# Single mutations in a nanobody designed against a Carboxylicivirga response regulator

The target was a response regulator transcription factor from Carboxylicivirga, possibly a single domain of it.

Target sequence: MNAATIFKVIIVDDCVAFGQSLQFLLSHMPQYEVLAILSDGKDVIEYPHLAQADLIIMDMSMPIINGVDAGKQINYILPDIKLVAVTQNNDMVCLRELVEAGFRGYVLKHSIVEDLANVLNAVLKNELAFPKELVLRNIL

Starting nanobody, numbered sequentially along the chain: QVQLVESGGGLVQAGGSLRLSCAASGSISDADIVGWYRQAPGKQRELVAAILVLDLLMYADSVKGRFTLSRDNAKNTVYLQMNSLKPEDTAVYYCNVRGGGNYWGQGTQVTVSS

This is the structural model for those sequences.
Amino acid sequence: MNAATIFKVIIVDDCVAFGQSLQFLLSHMPQYEVLAILSDGKDVIEYPHLAQADLIIMDMSMPIINGVDAGKQINYILPDIKLVAVTQNNDMVCLRELVEAGFRGYVLKHSIVEDLANVLNAVLKNELAFPKELVLRNIL
Amino acid sequence: QVQLVESGGGLVQAGGSLRLSCAASGSISDADIVGWYRQAPGKQRELVAAILVLDLLMYADSVKGRFTLSRDNAKNTVYLQMNSLKPEDTAVYYCNVRGGGNYWGQGTQVTVSS
Repeated sequence: MNAATIFKVIIVDDCVAFGQSLQFLLSHMPQYEVLAILSDGKDVIEYPHLAQADLIIMDMSMPIINGVDAGKQINYILPDIKLVAVTQNNDMVCLRELVEAGFRGYVLKHSIVEDLANVLNAVLKNELAFPKELVLRNIL
Repeated sequence: QVQLVESGGGLVQAGGSLRLSCAASGSISDADIVGWYRQAPGKQRELVAAILVLDLLMYADSVKGRFTLSRDNAKNTVYLQMNSLKPEDTAVYYCNVRGGGNYWGQGTQVTVSS
């Protein structure tokens, strides 16, 4: 039996204050537990407990290894982990690259309070959770 | 180090309004999280509302649409506007500031009579 009524989450963001705000938000959602807050794609790839994670919420713009490249590496070694991208604006997002890297969902930072719970729920049901405008723009 | 002083609590009839203020002894513009919690007798302290990084606003479901959280960084003050108050809003309300430390005020009593 899967006891995953508590889903384990890793946060990856080089902005410490945003990572702490995201942990705070998740701490008020009883189905989630934050395993770690990491600051770069290299740190998440090297994280000793990476295989314990159900979800990774990952910033796309990081200085050493960006989120797309980190996602590709994690998806190759641990494809069962659900990857969710986060970024400050839509103009920097290529949906095809995110999907090819293994990301299942996407949230804008300024909408994260309103959208995160729905995106995580959808991704855990093996659905793609991307904004409709990004799907239409990148598919067509 | 930041010291927090709440004010604006009191007794009000159901349907009424109160505005809570939390004056900080220093700047709160660098705080990661500022907000309000409440604790009713015999219950655990619960989040009411918070301002996160990027000025993102978070509200407990029980207060959405009725309470409005704001801050004035020039005055180092956090406000909680409470409208359409219900008897279940009766509690001690605590201001909380996080960032460089975790600071709490002394609390202010809000009592909503039916």

All structures and binding outcomes reported here were computed, and none was measured in an experiment.

Candidate 1. Leu54→Arg, in the nanobody's CDR2, was predicted to weaken binding greatly. Leu54 had rested against the target's Phe18 and Lys109, and the variant could not be placed reliably on the target. A long, positively charged side chain was probably ill suited to a spot between an aromatic ring and another positive charge. The starting nanobody remained the working design.

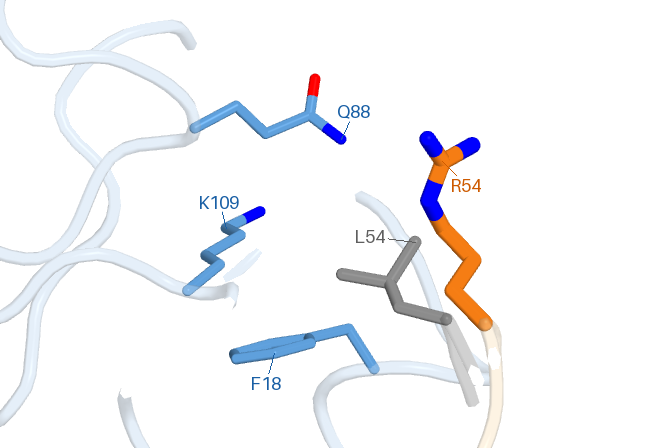
Leu54→Arg overlaid on the earlier pose near Phe18, Gln88 and Lys109, with the old side chain in gray, the new one in orange and target residues in blue. Each close-up shows one of several predicted models, with close polar atoms joined by dashes; the description keeps to bonds found in a majority of the models.

Candidate 2. Leu52→Val, also in CDR2, was predicted to weaken binding sharply and was dropped. The leucine had packed against Ser21 and Phe24, which lie a turn apart on a target helix. With valine, no dependable complex was obtained. Valine is hydrophobic too, but it is shorter and branches closer to the backbone, so it may have failed to fill the same space.

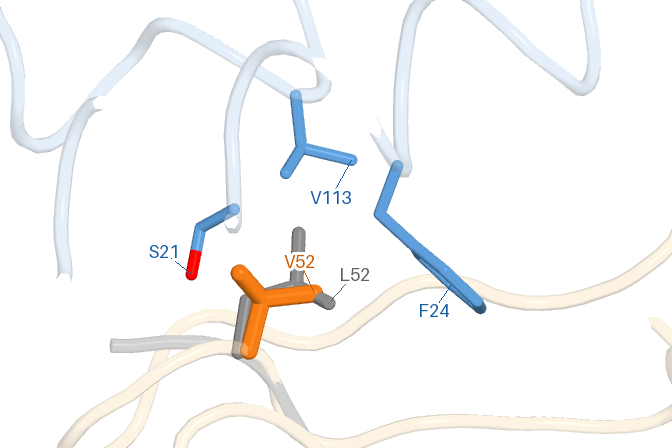
Leu52→Val overlaid on the earlier pose, with target residues Ser21, Phe24 and Val113.

Candidate 3. For Ile33→Leu, in CDR1, the prediction was much weaker binding. Ile33 had touched the target's Phe24, whereas the variant had no well-defined binding mode. Because the two side chains differ in branching rather than size, the result suggested that the space beside Phe24 could not accommodate bulk farther from the backbone. Ile33 was retained.

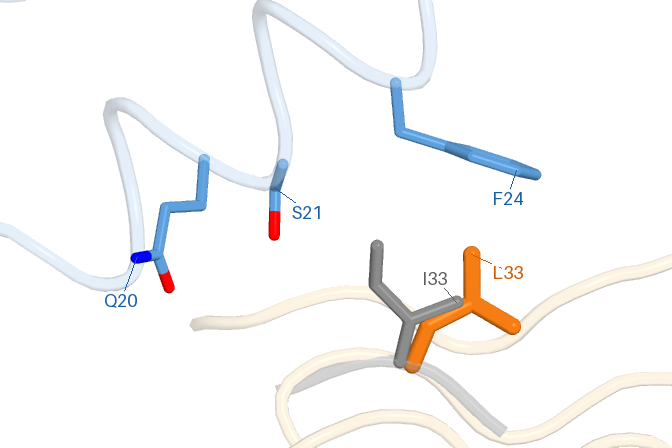
Ile33→Leu with target residues Gln20, Ser21 and Phe24.

Candidate 4. Ala50→Met, in CDR2, was predicted to weaken binding. Methionine touched the target's Phe24 just as alanine had, and reached no additional residue. Meanwhile, the nanobody's Ile33 lost its contact with Phe24 and met the target's Ser21 instead. The longer side chain may have crowded the group of residues around the ring, and the working design kept its alanine.

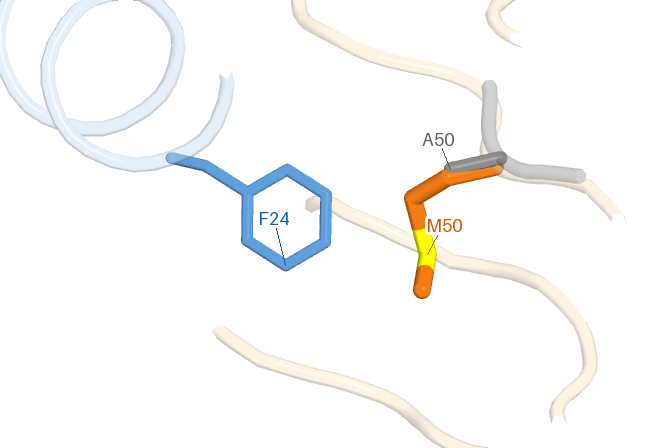
Ala50→Met beside the target's Phe24.

Candidate 5. Leu56→His, in CDR2, was predicted to weaken binding severely. Leu56 had lain against His110 and Val113 in a second helical segment of the target, and the histidine variant gave no trustworthy arrangement of the two proteins. A flat, polar ring was probably a poor substitute for an aliphatic side chain next to the valine. The mutation was discarded.

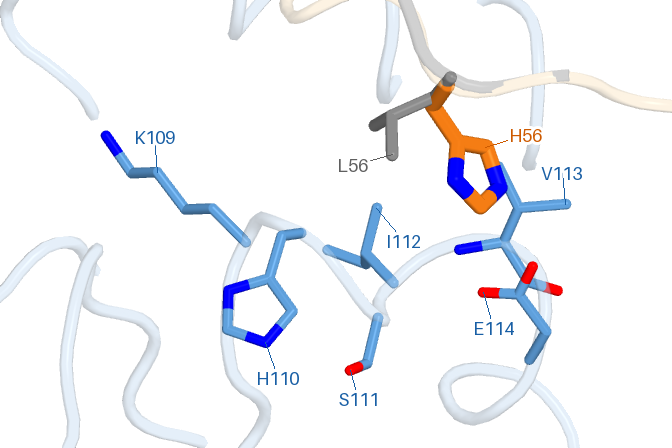
Leu56→His overlaid on the earlier pose, with the target segment from Lys109 to Glu114.

Candidate 6. With Met58→Lys, again in CDR2, predicted binding became far weaker. Met58 had spanned the target's Phe24, Leu25 and His28, a largely nonpolar stretch of helix, and the variant's position on the target was uncertain. Lysine is similarly long and flexible, but its charged tip would probably have lost contact with water here without finding an acidic partner. Met58 stayed.

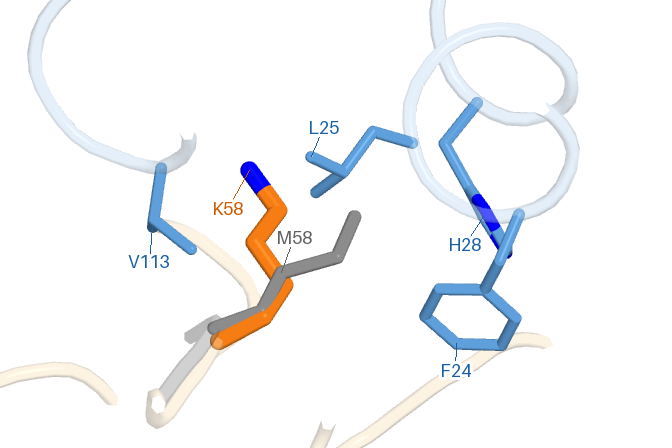
Met58→Lys with target residues Phe24, Leu25, His28 and Val113.

Candidate 7. Leu52→Lys was predicted to weaken binding by a wide margin and was not kept. The leucine's packing against the target's Ser21 and Phe24 gave way to an unreliable model of the complex. Together with the valine result, this suggested that the position needed both the nonpolar character and the branched tip of leucine.

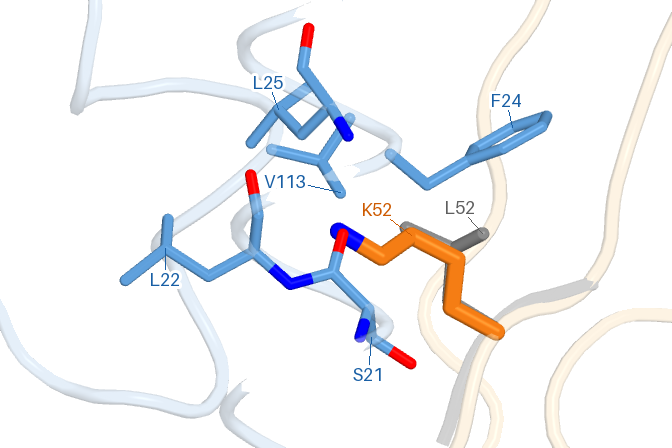
Leu52→Lys overlaid on the earlier pose, with target residues Ser21, Leu22, Phe24, Leu25 and Val113.

Candidate 8. Asp32→Phe, in CDR1, was predicted to strengthen binding. Aspartate had touched only the target's Ala17. Phenylalanine kept that contact, extended to Gln20 and formed a backbone hydrogen bond with Ser21, although the nanobody's Ala50 no longer touched Phe24. Replacing a short, charged side chain with a large nonpolar one probably covered the helix surface more effectively. This candidate became the working design.

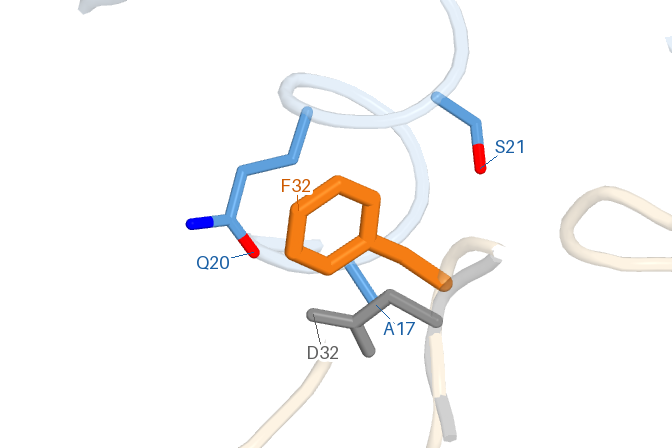
Asp32→Phe with target residues Ala17, Gln20 and Ser21.

Candidate 9. Leu56→Asp was predicted to weaken binding relative to the new working design. Aspartate still contacted the target's His110 and Val113, but the nanobody's Leu52 lost its contact with Phe24. Its roughly leucine-like shape may have let it occupy the site, while its charge was probably unfavorable against the valine. Leu56 was retained.

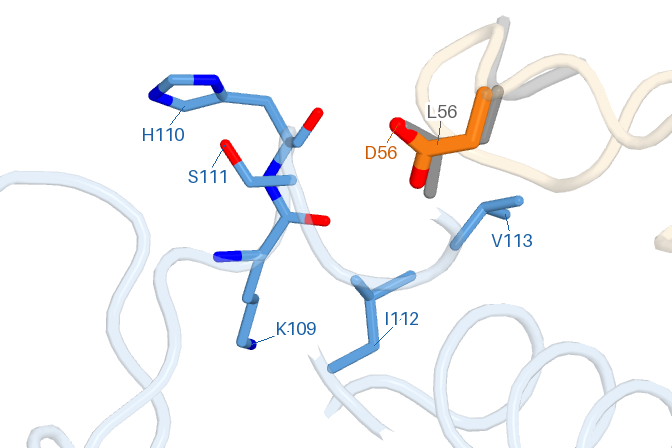
Leu56→Asp with the target segment from Lys109 to Val113.

Candidate 10. Val53→Ala, in CDR2, was predicted to strengthen binding and was carried forward alongside Phe32. Valine had packed against the target's Ala17 and Phe18 and made a backbone hydrogen bond with Ser21. Alanine preserved the Ala17 contact and the hydrogen bond but lost Phe18. The contacts alone did not explain the gain, though a smaller side chain may have let the loop sit more comfortably against the helix.

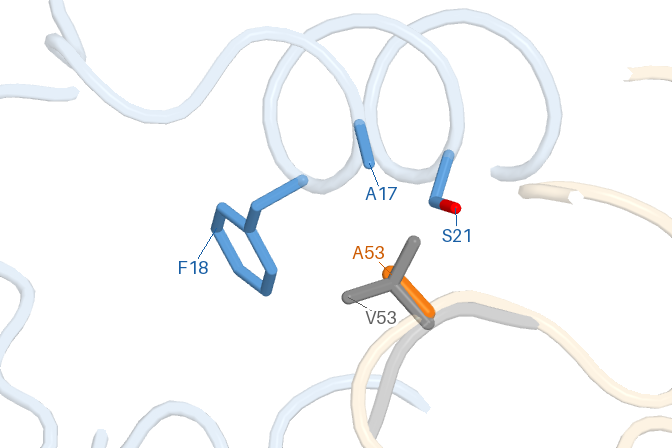
Val53→Ala with target residues Ala17, Phe18 and Ser21.

Candidate 11. A large loss of binding was predicted for Leu56→Phe. Where leucine had fitted against the target's His110 and Val113, phenylalanine yielded no credible complex, so hydrophobicity alone was apparently insufficient. Both rings tried here had been more damaging than aspartate, which pointed to a site sensitive to shape as well as polarity. The working design was unchanged.

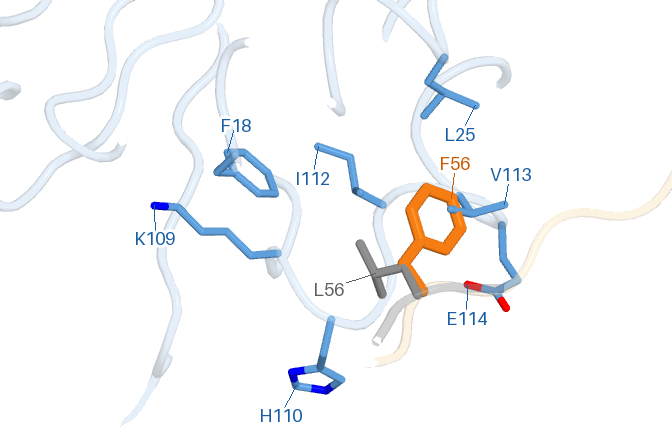
Leu56→Phe overlaid on the earlier pose, with target residues including Phe18, Leu25, His110 and Val113.

Candidate 12. Ala53→Ser was predicted to weaken binding greatly. Serine kept the backbone hydrogen bond with the target's Ser21 and added hydrogen bonds to Ser21 and to the backbone of Ala17, in place of alanine's packing against Ala17. These bonds may not have repaid the cost of removing a hydroxyl group from water. Additional hydrogen bonds thus did not guarantee a better predicted interface, and Ala53 was kept.

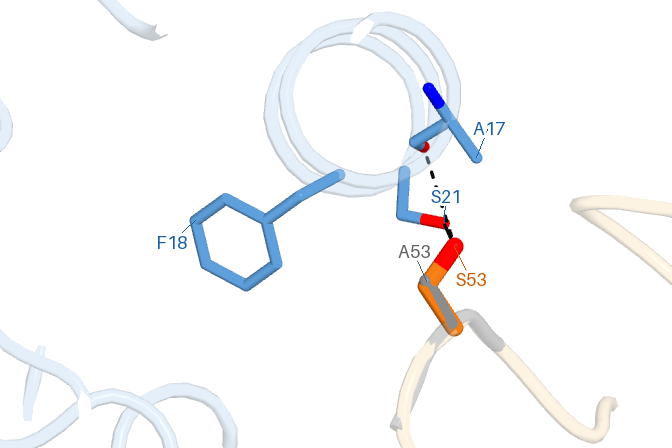
Ala53→Ser with target residues Ala17, Phe18 and Ser21.

Candidate 13. Leu54→Asn left predicted binding essentially unchanged. Leucine's contacts with the target's Phe18 and Lys109 disappeared, asparagine found no consistent partner, and the nanobody adopted a different pose. The similar outcome therefore did not show that asparagine could do leucine's job in the original arrangement. It did suggest that the arginine result reflected added charge or length more than the loss of leucine alone. The mutation was not adopted.

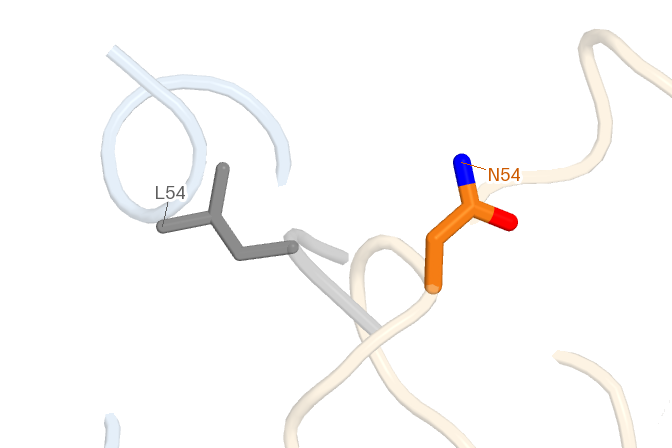
Leu54→Asn with the earlier binder overlaid on the new pose, where no target residue is close enough to be drawn.

Candidate 14. Phe32→Leu was predicted to make little difference to binding. Leucine packed against the target's Ala17 and Gln20 as phenylalanine had, but lacked the backbone hydrogen bond with Ser21. This implied that the advantage over aspartate came mainly from nonpolar coverage, with neither the ring nor that bond being essential. The working design kept Phe32.

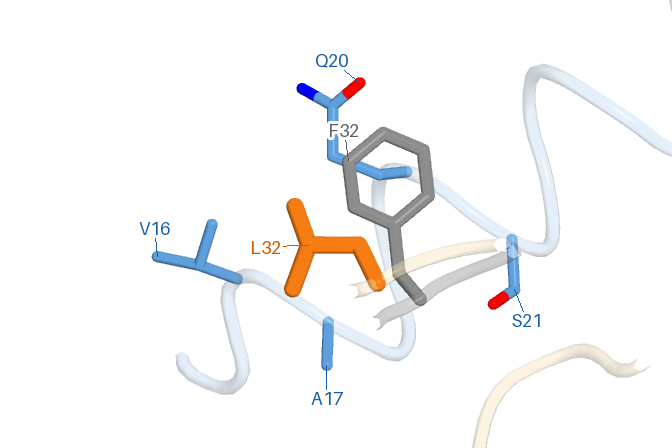
Phe32→Leu with target residues Val16, Ala17, Gln20 and Ser21.

Candidate 15. Arg98→Gln, in CDR3, was predicted to weaken binding sharply and was set aside. Arginine had packed against the target's Phe24, whereas glutamine made no lasting contact with the target. Arginine's long chain and flat, charged end can both interact favorably with an aromatic ring. The shorter, neutral glutamine probably could not supply that interaction.

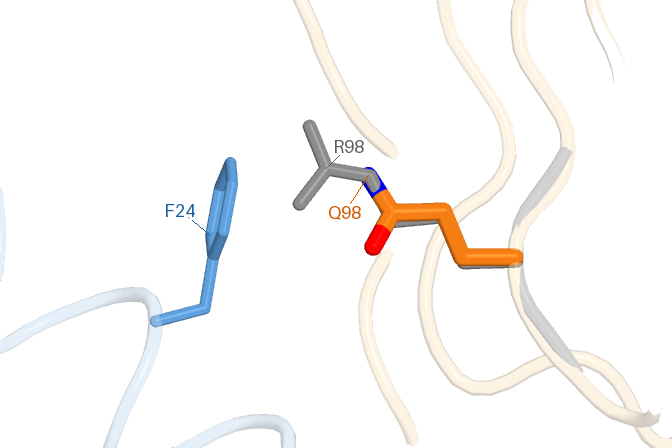
Arg98→Gln with the target's Phe24.

Candidate 16. Leu52→Pro was predicted to weaken binding drastically. The nanobody moved to a different pose, in which proline merely grazed the target's Leu95, Leu128 and Val135, instead of meeting Ser21 and Phe24. Proline lacks leucine's reach and constrains the backbone, so it may have both removed packing and distorted CDR2. The mutation was discarded.

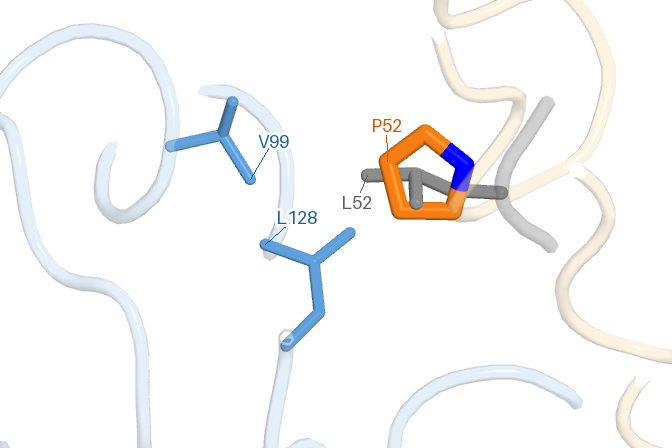
Leu52→Pro with the earlier binder overlaid on the new pose, near target residues Val99 and Leu128.

Candidate 17. Leu52→Gly likewise produced much weaker predicted binding and was dropped. Glycine offered no side chain to replace leucine against the target's Ser21 and Phe24, and no convincing binding mode emerged. The large losses with valine, lysine, proline and glycine were all consistent with a close fit that depended on leucine's size and shape.

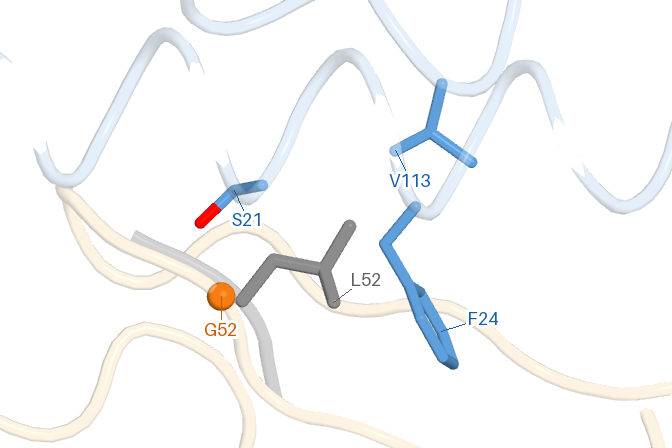
Leu52→Gly with target residues Ser21, Phe24 and Val113.

Candidate 18. Ile33→Ala, in CDR1, was predicted to strengthen binding. Alanine retained isoleucine's contact with the target's Phe24, and the neighboring Phe32 of the nanobody now reached that ring as well. Trimming the side chain probably made room for the two aromatic residues to meet. Limited space would also account for the earlier result with leucine, although that mutation was tested before Phe32 was present. This candidate became the working design.

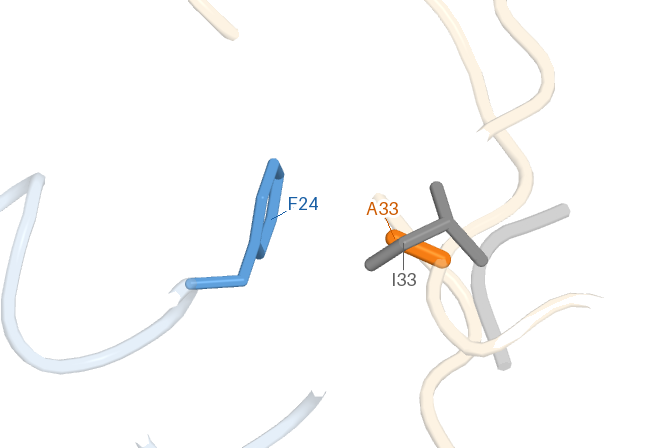
Ile33→Ala beside the target's Phe24.

The best design overall was candidate 18, which carried Asp32→Phe + Ile33→Ala + Val53→Ala. It was predicted to bind much more strongly than the starting nanobody, and its interface was modelled with confidence. In this model, the nanobody's Ala50 again touched Phe24, Ala53 reached Phe18, and Met58 extended to Val113.

Final sequence: QVQLVESGGGLVQAGGSLRLSCAASGSISDAFAVGWYRQAPGKQRELVAAILALDLLMYADSVKGRFTLSRDNAKNTVYLQMNSLKPEDTAVYYCNVRGGGNYWGQGTQVTVSS

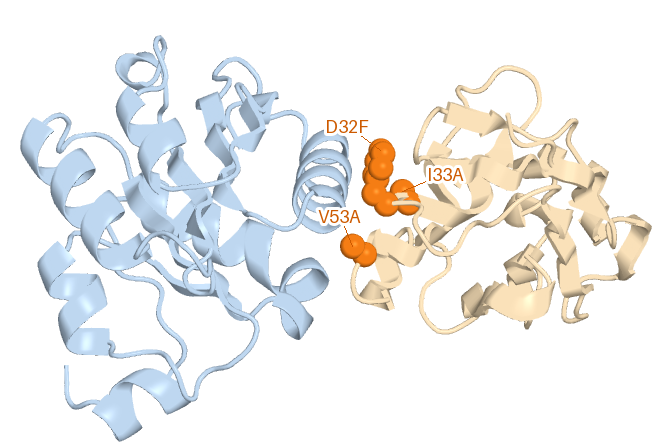
The whole final complex, with the target in pale blue, the nanobody in pale orange and the side chains that differ from the start as orange spheres.

The predictions favored a closely fitted, mostly nonpolar surface against the target's helical face from Ala17 to His28 and the adjacent Lys109, His110 and Val113. The target's Phe24 was the center of this interface, contacted by the nanobody's Phe32, Ala33, Leu47, Ala50, Leu52, Met58 and Arg98. The framework residue Leu47, which also touched His28, was never varied.

On the nanobody, the predictions favored a large hydrophobic side chain at position 32 and alanine at positions 33, 50 and 53. They also supported keeping leucine at 52 and 56, methionine at 58 and arginine at 98. Position 54 tolerated asparagine, but with a change of pose. The computed results argued against positive charge at 52, 54 or 58, a ring or negative charge at 56, a hydroxyl at 53, shortening of Leu52 or Arg98, and crowding of the target's Phe24 from positions 33 and 50.